# Nanobody designs against bacterial dTDP-4-dehydrorhamnose 3,5-epimerase

Target sequence: MGDIMDFEVSTLLKHNDHRGYLVEFLKAADLQDHNKQFGQIYYVTFNQKDIIRGNHYHKLTEEWFGVLFGSLQVVLQDVNTNERKIFELHSSEDEFIRLRIGKEIAHAFKCLGESAILLDYANKEYDYGDTDRFPYILLEE

Starting nanobody (numbered sequentially, as is the target): QVQLVESGGGLVQPGRSLRLSCAASGYDVEYGGMAWYRQAPGKQRELVASILVSGSTKYADSVKGRFTISRDNGKNTVYLQMNSLKPEDTAVYYCNVYRSDYWGQGTQVTVSS

Modelled complex:
């Protein structure tokens, strides 16, 4: 285990025009060699203020998140060192933020407005027979 | 819970400098945008300066060249260096998590002879 918490906050360009904007969320060049195989893309919704999702970590899966709509509080914690980070992701921000969360980093998201949409790319497919999800409570109520 | 505490305001003569500080707790200023706003009596609160996650900064035209926003991630603190102060800069200055409803209590800056 190194001393450095395994997450990355990247600022991505919003390419604006009269119709809206485009973000190149994740490209092959952004991935390390061990992530060559396609994993899984999904998105999750939050349908009211204070709804919490997450409260877990992974031992094998890395994830890349982006807020497509709304605003979320983010809490991260390294399960080995207990180092903690707390910040917010806002879809209205001038810059688009991509959040990579590595192995053994617990994470939770709380909806700050009336609703939100969170995009997620995972480097492994979800396996309902071996979920790679370990409960770890960061946010309650 | 997010708390923002401003300090460094006061009464100063025109042409002098002040540095405002915003100490954050429950929020990591390194990974979120931060801003300073001000509100003079009878006026709407206006954006003075912002600093984004990338470190990119923006300023209101009225303060460009005189004010500088910065942050110290180690101290989890955001600063507003205010040089060449004018009576028109008199206001309550607020620290804000940019584009959010998290605000500090404000610190008064009064520029007068």
């Amino acid at each position: 285990m190194g001393d450095i918490m395994d997450f990355e906050v990247s600022t991505l360009l919003k390419h604006n025009d009269h119709r809206g904007y485009l973000v190149e969320f994740l490209k092959a060049a952004d991935l390390q060699d061990h992530n060559k195989q396609f994993g899984q893309i999904y998105y999750v919704t939050f349908n009211q203020k204070d709804i919490i999702r997450g409260n877990h970590y992974h031992k094998l899966t890395e994830e890349w998140f982006g807020v497509l709509f709304g605003s979320l509080q983010v809490v991260l914690q390294d399960v080995n060192t207990n180092e903690r980070k707390i910040f917010e992701l806002h879809s209205s921000e001038d810059e688009f933020i991509r959040l990579r969360i590595g192995k053994e980093i617990a994470h939770a998201f709380k909806c700050l407005g009336e609703s939100a949409i969170l995009l997620d790319y995972a480097n492994k497919e979800y396996d309902y027979g071996d979920t790679d999800r370990f409960p770890y409570i960061l946010l309650e109520e | 819970q997010v708390q923002l505490v401003e300090s460094g305001g006061g009464l100063v003569q025109p042409g002098r400098s002040l540095r405002l500080s915003c100490a954050a707790s429950g929020y990591d200023v390194e990974y979120g945008g931060m801003a300073w706003y001000r509100q003079a009596p009878g006026k709407q609160r206006e954006l003075v300066a912002s600093i984004l996650v990338s470190g990119s900064t923006k300023y209101a035209d009225s303060v460009k060249g005189r004010f500088t926003i910065s942050r110290d991630n180690g101290k989890n603190t955001v600063y507003l260096q205010m040089n060449s102060l004018k009576p028109e800069d008199t206001a309550v200055y607020y620290c804000n998590v940019y584009r959010s409803d998290y605000w500090g209590q404000g610190t008064q800056v009064t520029v007068s002879s």

Nothing here was measured: the structures were modelled, and each effect on binding is a computed judgment of the modelled interface.

## G32->L, G33->A and R99->N

G32->L, G33->A and R99->N were together predicted to improve binding, and this design became the running best. In CDR1, G32 had made no lasting contact, whereas leucine lay against target F87 and E88. Position 33 only grazed target E93 before and after. In CDR3, R99 had rested on target S92 and hydrogen-bonded to its backbone, while asparagine sat against target H90.

The binder's Y27 also gained contact with target Q73 and I86 and a hydrogen bond to E88. Leucine covering an aromatic ring is a plausible source of the gain, but no substitution was tested alone.

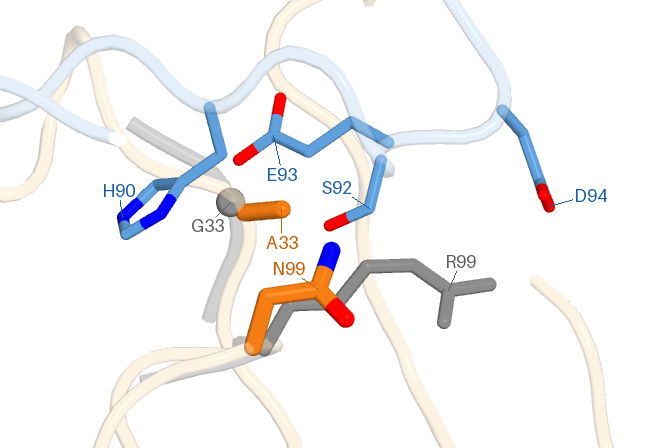
R99->N and G33->A near target H90, S92, E93 and D94, with old side chains gray, new ones orange and target residues blue. These views use one predicted model apiece and draw its polar contacts as dashes; the text goes by what most predictions agree on, which may be fewer bonds.

## A33->L

A33->L was predicted to impair binding and was dropped. Leucine pressed against target E93, which alanine had scarcely reached. The added contact placed a hydrophobic group beside a carboxylate, probably a poor match.

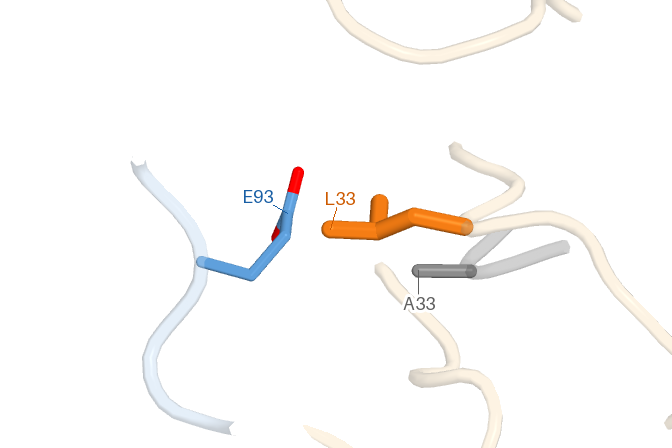
A33->L beside target E93.

## Y27->P, S54->H and N99->L

Combining Y27->P, S54->H and N99->L was predicted to be severely damaging, with no reliable binding mode. In the running best, Y27 covered target Q73, I86, F87 and E88, S54 in CDR2 touched target T11 and hydrogen-bonded to E95, and N99 met target H90. Proline lacks tyrosine's reach and hydroxyl, and histidine may be too bulky to replace serine, but their effects could not be separated.

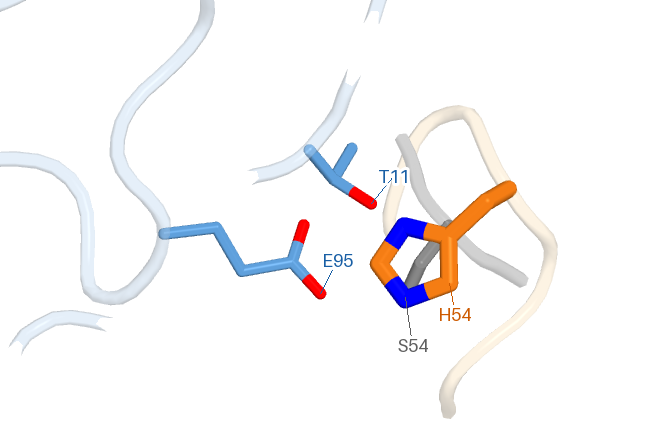
S54->H overlaid on the earlier pose, near target T11 and E95.

## Y31->L

Y31->L was predicted to destabilize the complex greatly, leaving the nanobody's placement uncertain. Y31, in CDR1, had nestled against target F7, V9, K85 and F87, a largely hydrophobic patch on the strands. Leucine is also hydrophobic, so the result suggested a need for tyrosine's particular shape or chemistry.

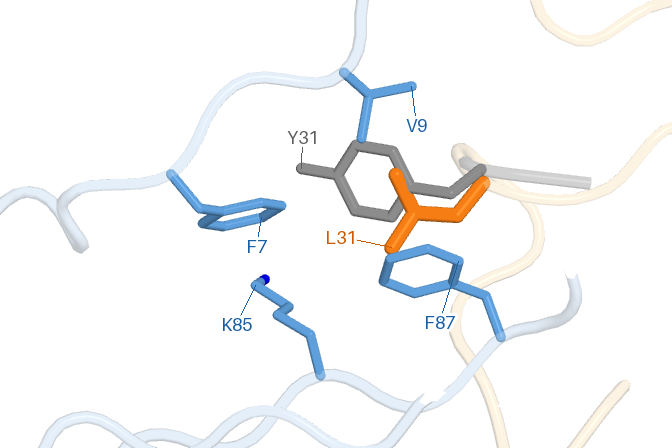
Y31->L overlaid on the earlier pose, among target F7, V9, K85 and F87.

## L32->I and N99->T

The pair L32->I and N99->T was predicted to be damaging. Isoleucine kept the contact with target E88 but lost F87, and threonine merely brushed target H90 and S92. The binder's Y27 also lost touch with target Q73. Both new side chains branch close to the backbone, which may have limited their reach.

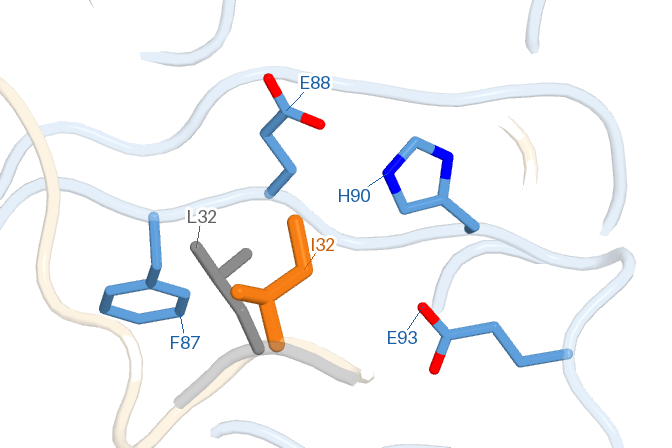
L32->I with target F87, E88, H90 and E93.

## L32->Y and V53->R

With L32->Y and V53->R, binding was predicted to be strongly impaired, and no dependable pose emerged. L32 had fitted against target F87 and E88, and V53, in CDR2, against target T11 and I97. Both replacements were larger, and arginine brought a charge to a mostly nonpolar spot, so either could have disrupted the fit.

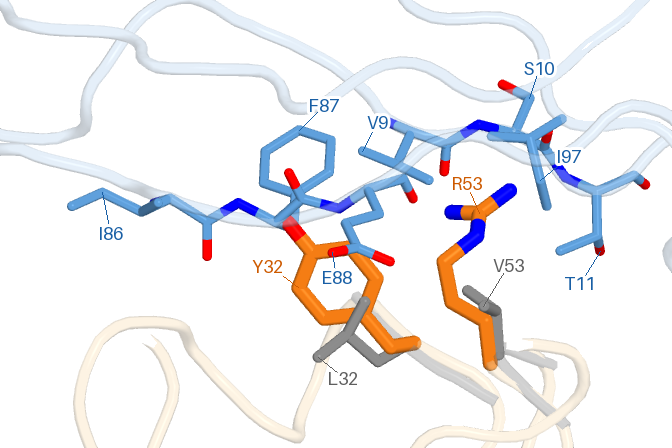
V53->R and L32->Y overlaid on the earlier pose, near target T11, F87, E88 and I97.

## Y31->Q

Y31->Q was predicted to be highly damaging, and the complex could not be modelled with confidence. Glutamine can form hydrogen bonds but has no ring to lay against target F7, V9 and F87. Like hydrophobicity, polarity alone appeared insufficient here.

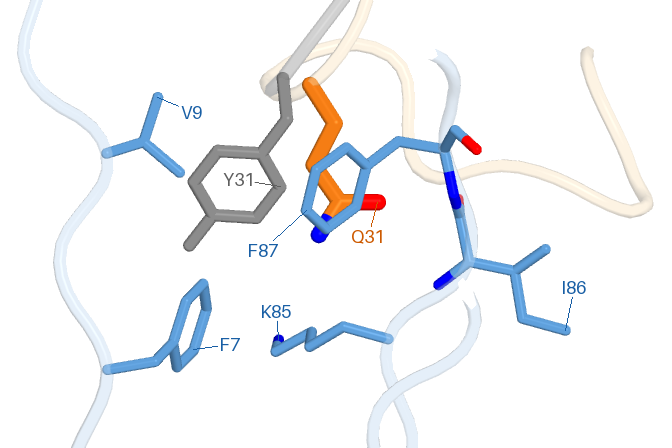
Y31->Q overlaid on the earlier pose, by target F7, V9, K85 and F87.

## Y31->L and Y98->I

A design carrying Y31->L and Y98->I was predicted to destabilize the complex severely and had no trustworthy pose. Y98, in CDR3, had only skimmed target H90 and E93. Y31->L had done similar harm alone, so this said little about position 98 beyond the lack of a rescue.

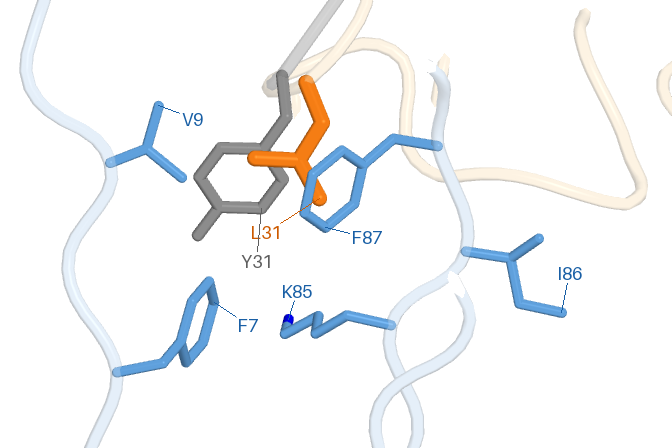
Y31->L overlaid on the earlier pose, with target F7, V9, K85, I86 and F87.

## Y98->V and D101->N

Y98->V with D101->N was predicted to be advantageous, and both entered the running best. Valine remained marginally near target H90 and no longer reached E93, while position 101 made no stable contact in either form. These contacts did not explain the gain. Removing a negative charge might suit a target surface bearing E88, E93, D94 and E95.

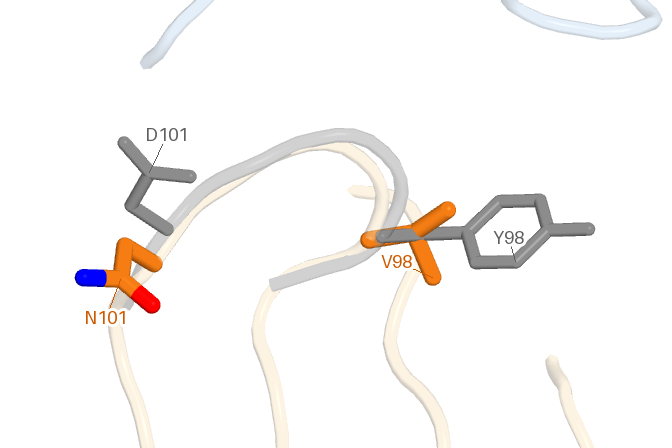
Y98->V and D101->N, with no target residue close enough to be drawn.

## Y31->I, S54->F and S100->D

Y31->I, S54->F and S100->D were jointly predicted to impair binding severely, with no credible placement on the target. The design removed the Y31 ring from target F7, V9 and F87 and the S54 hydroxyl from beside target E95. It also put a carboxylate at position 100, where serine had lightly touched target E88. Any of these could have contributed.

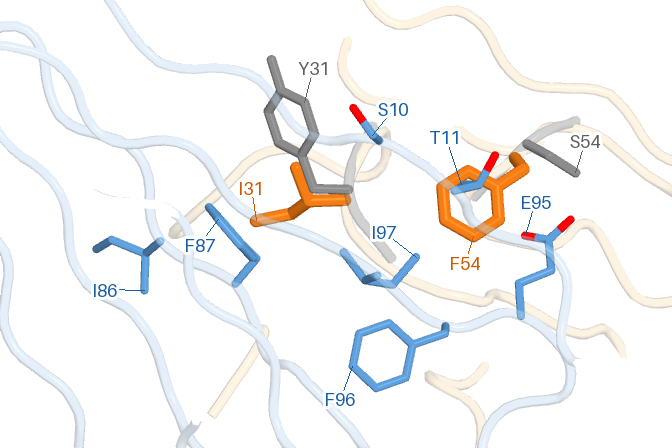
Y31->I and S54->F overlaid on the earlier pose, near target T11, F87, E95 and I97.

## D28->R and A33->Y

Introducing D28->R and A33->Y was predicted to be very damaging, and the pose became unreliable. D28, in CDR1, had lain against target K85 and hydrogen-bonded to the backbone of target I86, partly through its own backbone. Arginine would set a positive charge beside that lysine, and tyrosine might crowd target E93.

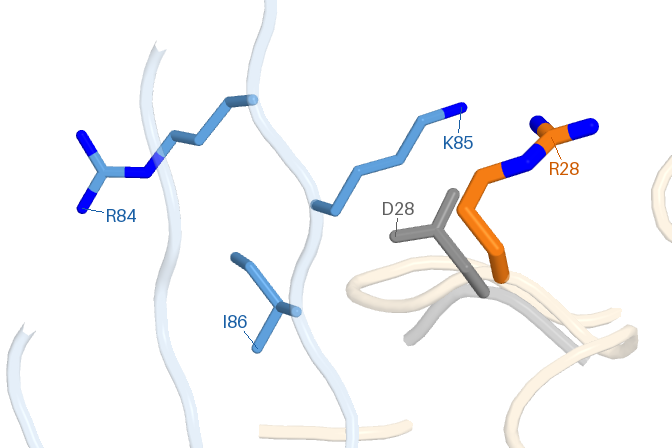
D28->R overlaid on the earlier pose, next to target R84, K85 and I86.

## V29->I, A33->K and N99->L

V29->I, A33->K and N99->L were predicted to be tolerated, with essentially no change, so the running best stayed. Position 29 still had no consistent contact. K33 lay along target E93 and formed a salt bridge with D94. L99 met target H90, S92 and E93 but gave up the hydrogen bond to S92 that N99 made in the running best. Gains and losses may have cancelled, and exposed salt bridges often add little.

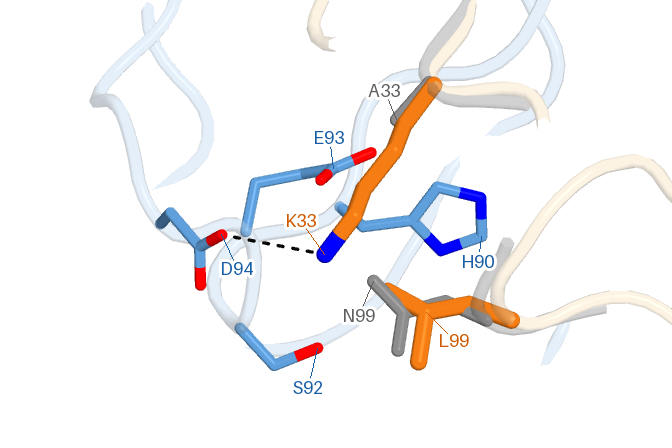
N99->L and A33->K with target H90, S92, E93 and D94.

## Y31->F and A33->L

Together, Y31->F and A33->L were predicted to destabilize the complex greatly. Phenylalanine nevertheless kept the contacts with target F7, V9 and F87, and L33 just grazed target S92 instead of E93. A33->L alone had cost less in an earlier background, hinting that the Y31 hydroxyl mattered, although the contacts showed no role for it.

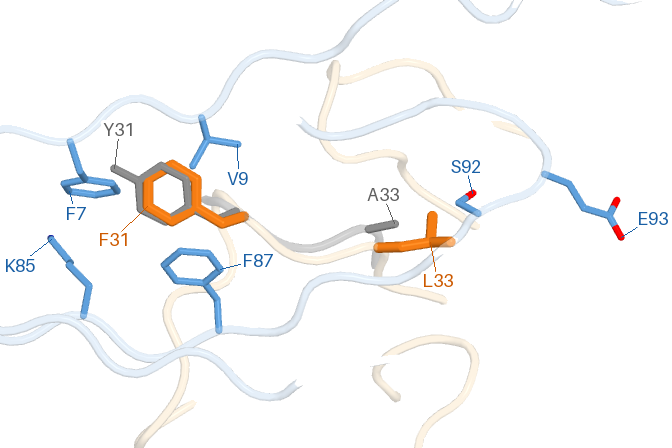
Y31->F and A33->L with target F7, V9, F87, S92 and E93.

## L52->M, S54->G and N99->E

Binding was predicted to be impaired by L52->M, S54->G and N99->E. In CDR2, methionine rested on target E95 as leucine had, but glycine lost both the side-chain and backbone hydrogen bonds to E95 and most contact with target T11. E99 still met target H90 and hydrogen-bonded to S92, while adding negative charge near target E93. The lost bonds and the added charge were both plausible causes.

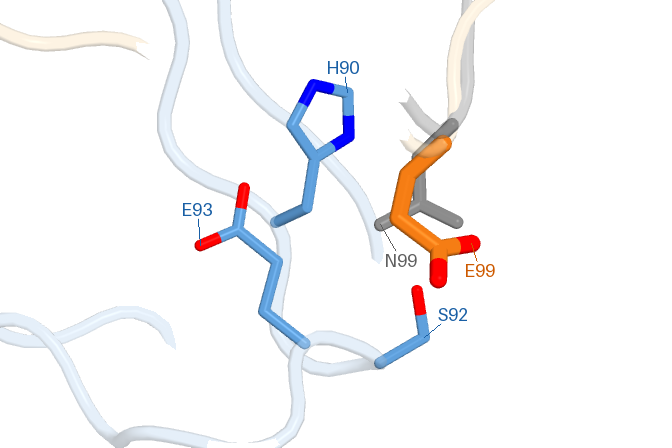
N99->E near target H90, S92 and E93.

## Y102->L

Y102->L was predicted to stabilize the complex and was carried into the running best. This CDR3 tyrosine had been at the fringe of target E88, and leucine made no persistent contact at all. No new interaction accounted for the gain, which may have come indirectly through the loop's shape.

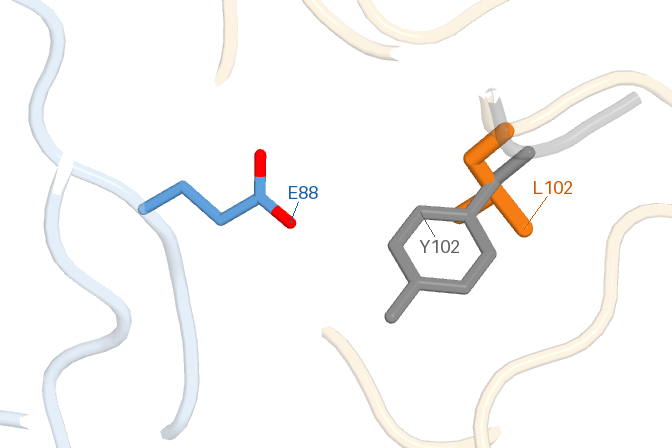
Y102->L and target E88.

## Y27->H

Y27->H was predicted to be damaging. Histidine still touched target Q73, F87 and E88 and kept the hydrogen bond to E88. It lost the contact with target I86 and the hydrogen bond to Q73 that tyrosine made in the running best. The smaller ring apparently could not span the whole site.

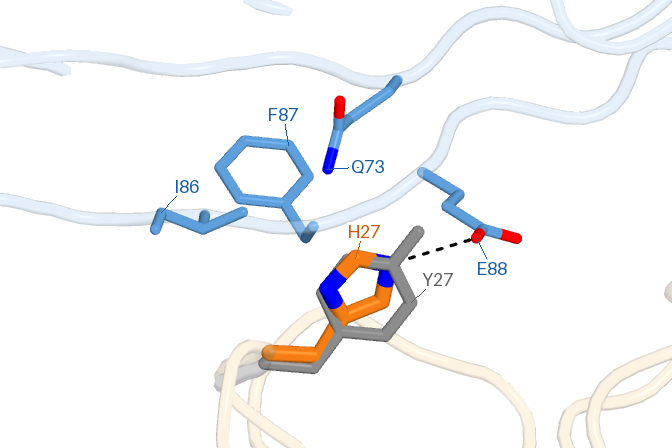
Y27->H among target Q73, I86, F87 and E88.

## Y31->P, L52->V and V53->N

The combination of Y31->P, L52->V and V53->N was predicted to impair binding drastically and yielded no convincing pose. It shortened the side chain resting on target E95 and made the one facing target T11 and I97 polar. Given the earlier substitutions at position 31, losing that tyrosine was probably enough by itself.

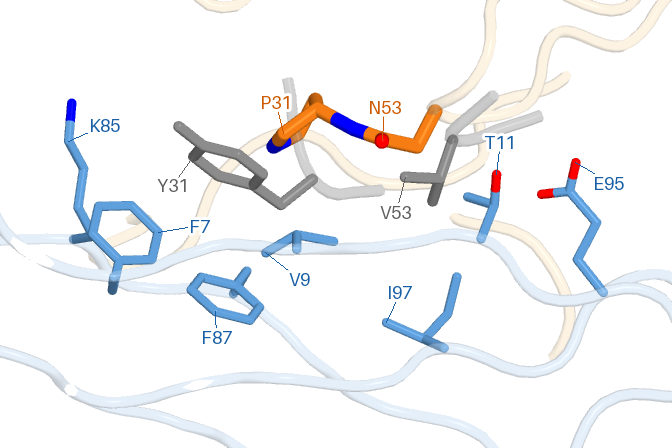
V53->N and Y31->P overlaid on the earlier pose, near target F7, V9, T11, F87 and I97.

## L32->V, L52->G and N99->S

L32->V, L52->G and N99->S were predicted to destabilize the complex. Like isoleucine, V32 reached target E88 but not F87, and G52 barely met target E95. S99 kept the contact with target H90 and the hydrogen bond to S92, and added a backbone hydrogen bond to H90. The binder's Y27 lost target Q73 entirely and hydrogen-bonded to the backbone of E88 instead of its side chain. The reduced packing probably outweighed the new bonds.

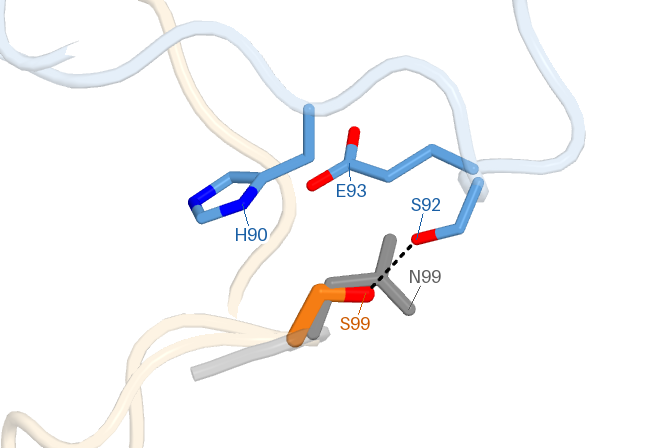
N99->S with target H90, S92 and E93.

## The resulting nanobody

The best design overall carried G32->L, G33->A, Y98->V, R99->N, D101->N and Y102->L. It was predicted to bind far better than the starting nanobody, with a confidently modelled interface.

Final sequence: QVQLVESGGGLVQPGRSLRLSCAASGYDVEYLAMAWYRQAPGKQRELVASILVSGSTKYADSVKGRFTISRDNGKNTVYLQMNSLKPEDTAVYYCNVVNSNLWGQGTQVTVSS

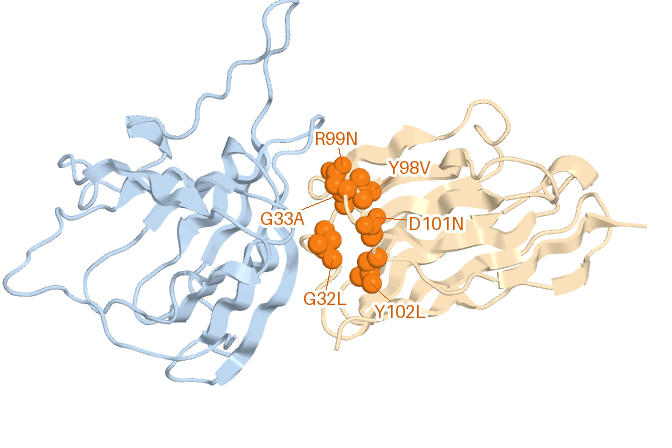
The final complex, with the target pale blue, the nanobody pale orange and side chains that differ from the start as orange spheres.

## What the predictions favored

CDR1 carried much of the interface. The predictions favored tyrosine at 31 on target F7, V9 and F87, and every design that replaced it fared far worse. They also favored tyrosine at 27, spanning target Q73 and I86 through E88. Leucine at 32 reached target F87 where isoleucine and valine did not, and D28 lay beside target K85 while bonding to the I86 backbone.

In CDR2, the favored designs kept L52 on target E95, a small hydrophobic V53 on target T11 and I97, and S54 hydrogen-bonded to E95. In CDR3, asparagine at 99 suited target H90 and S92, though leucine was tolerated in one combination. Positions 28, 32, 52 to 54 and 99 were changed only alongside others, so those preferences were less certain. Smaller or uncharged side chains at the peripheral positions 98, 101 and 102 accompanied predicted gains without adding contacts.

The predictions argued against replacing either CDR1 tyrosine, trimming the side chains that packed against the target, and putting a bulky hydrophobic residue at 33. More tentatively, they disfavored positive charge beside target K85 and extra negative charge near the target's acidic residues.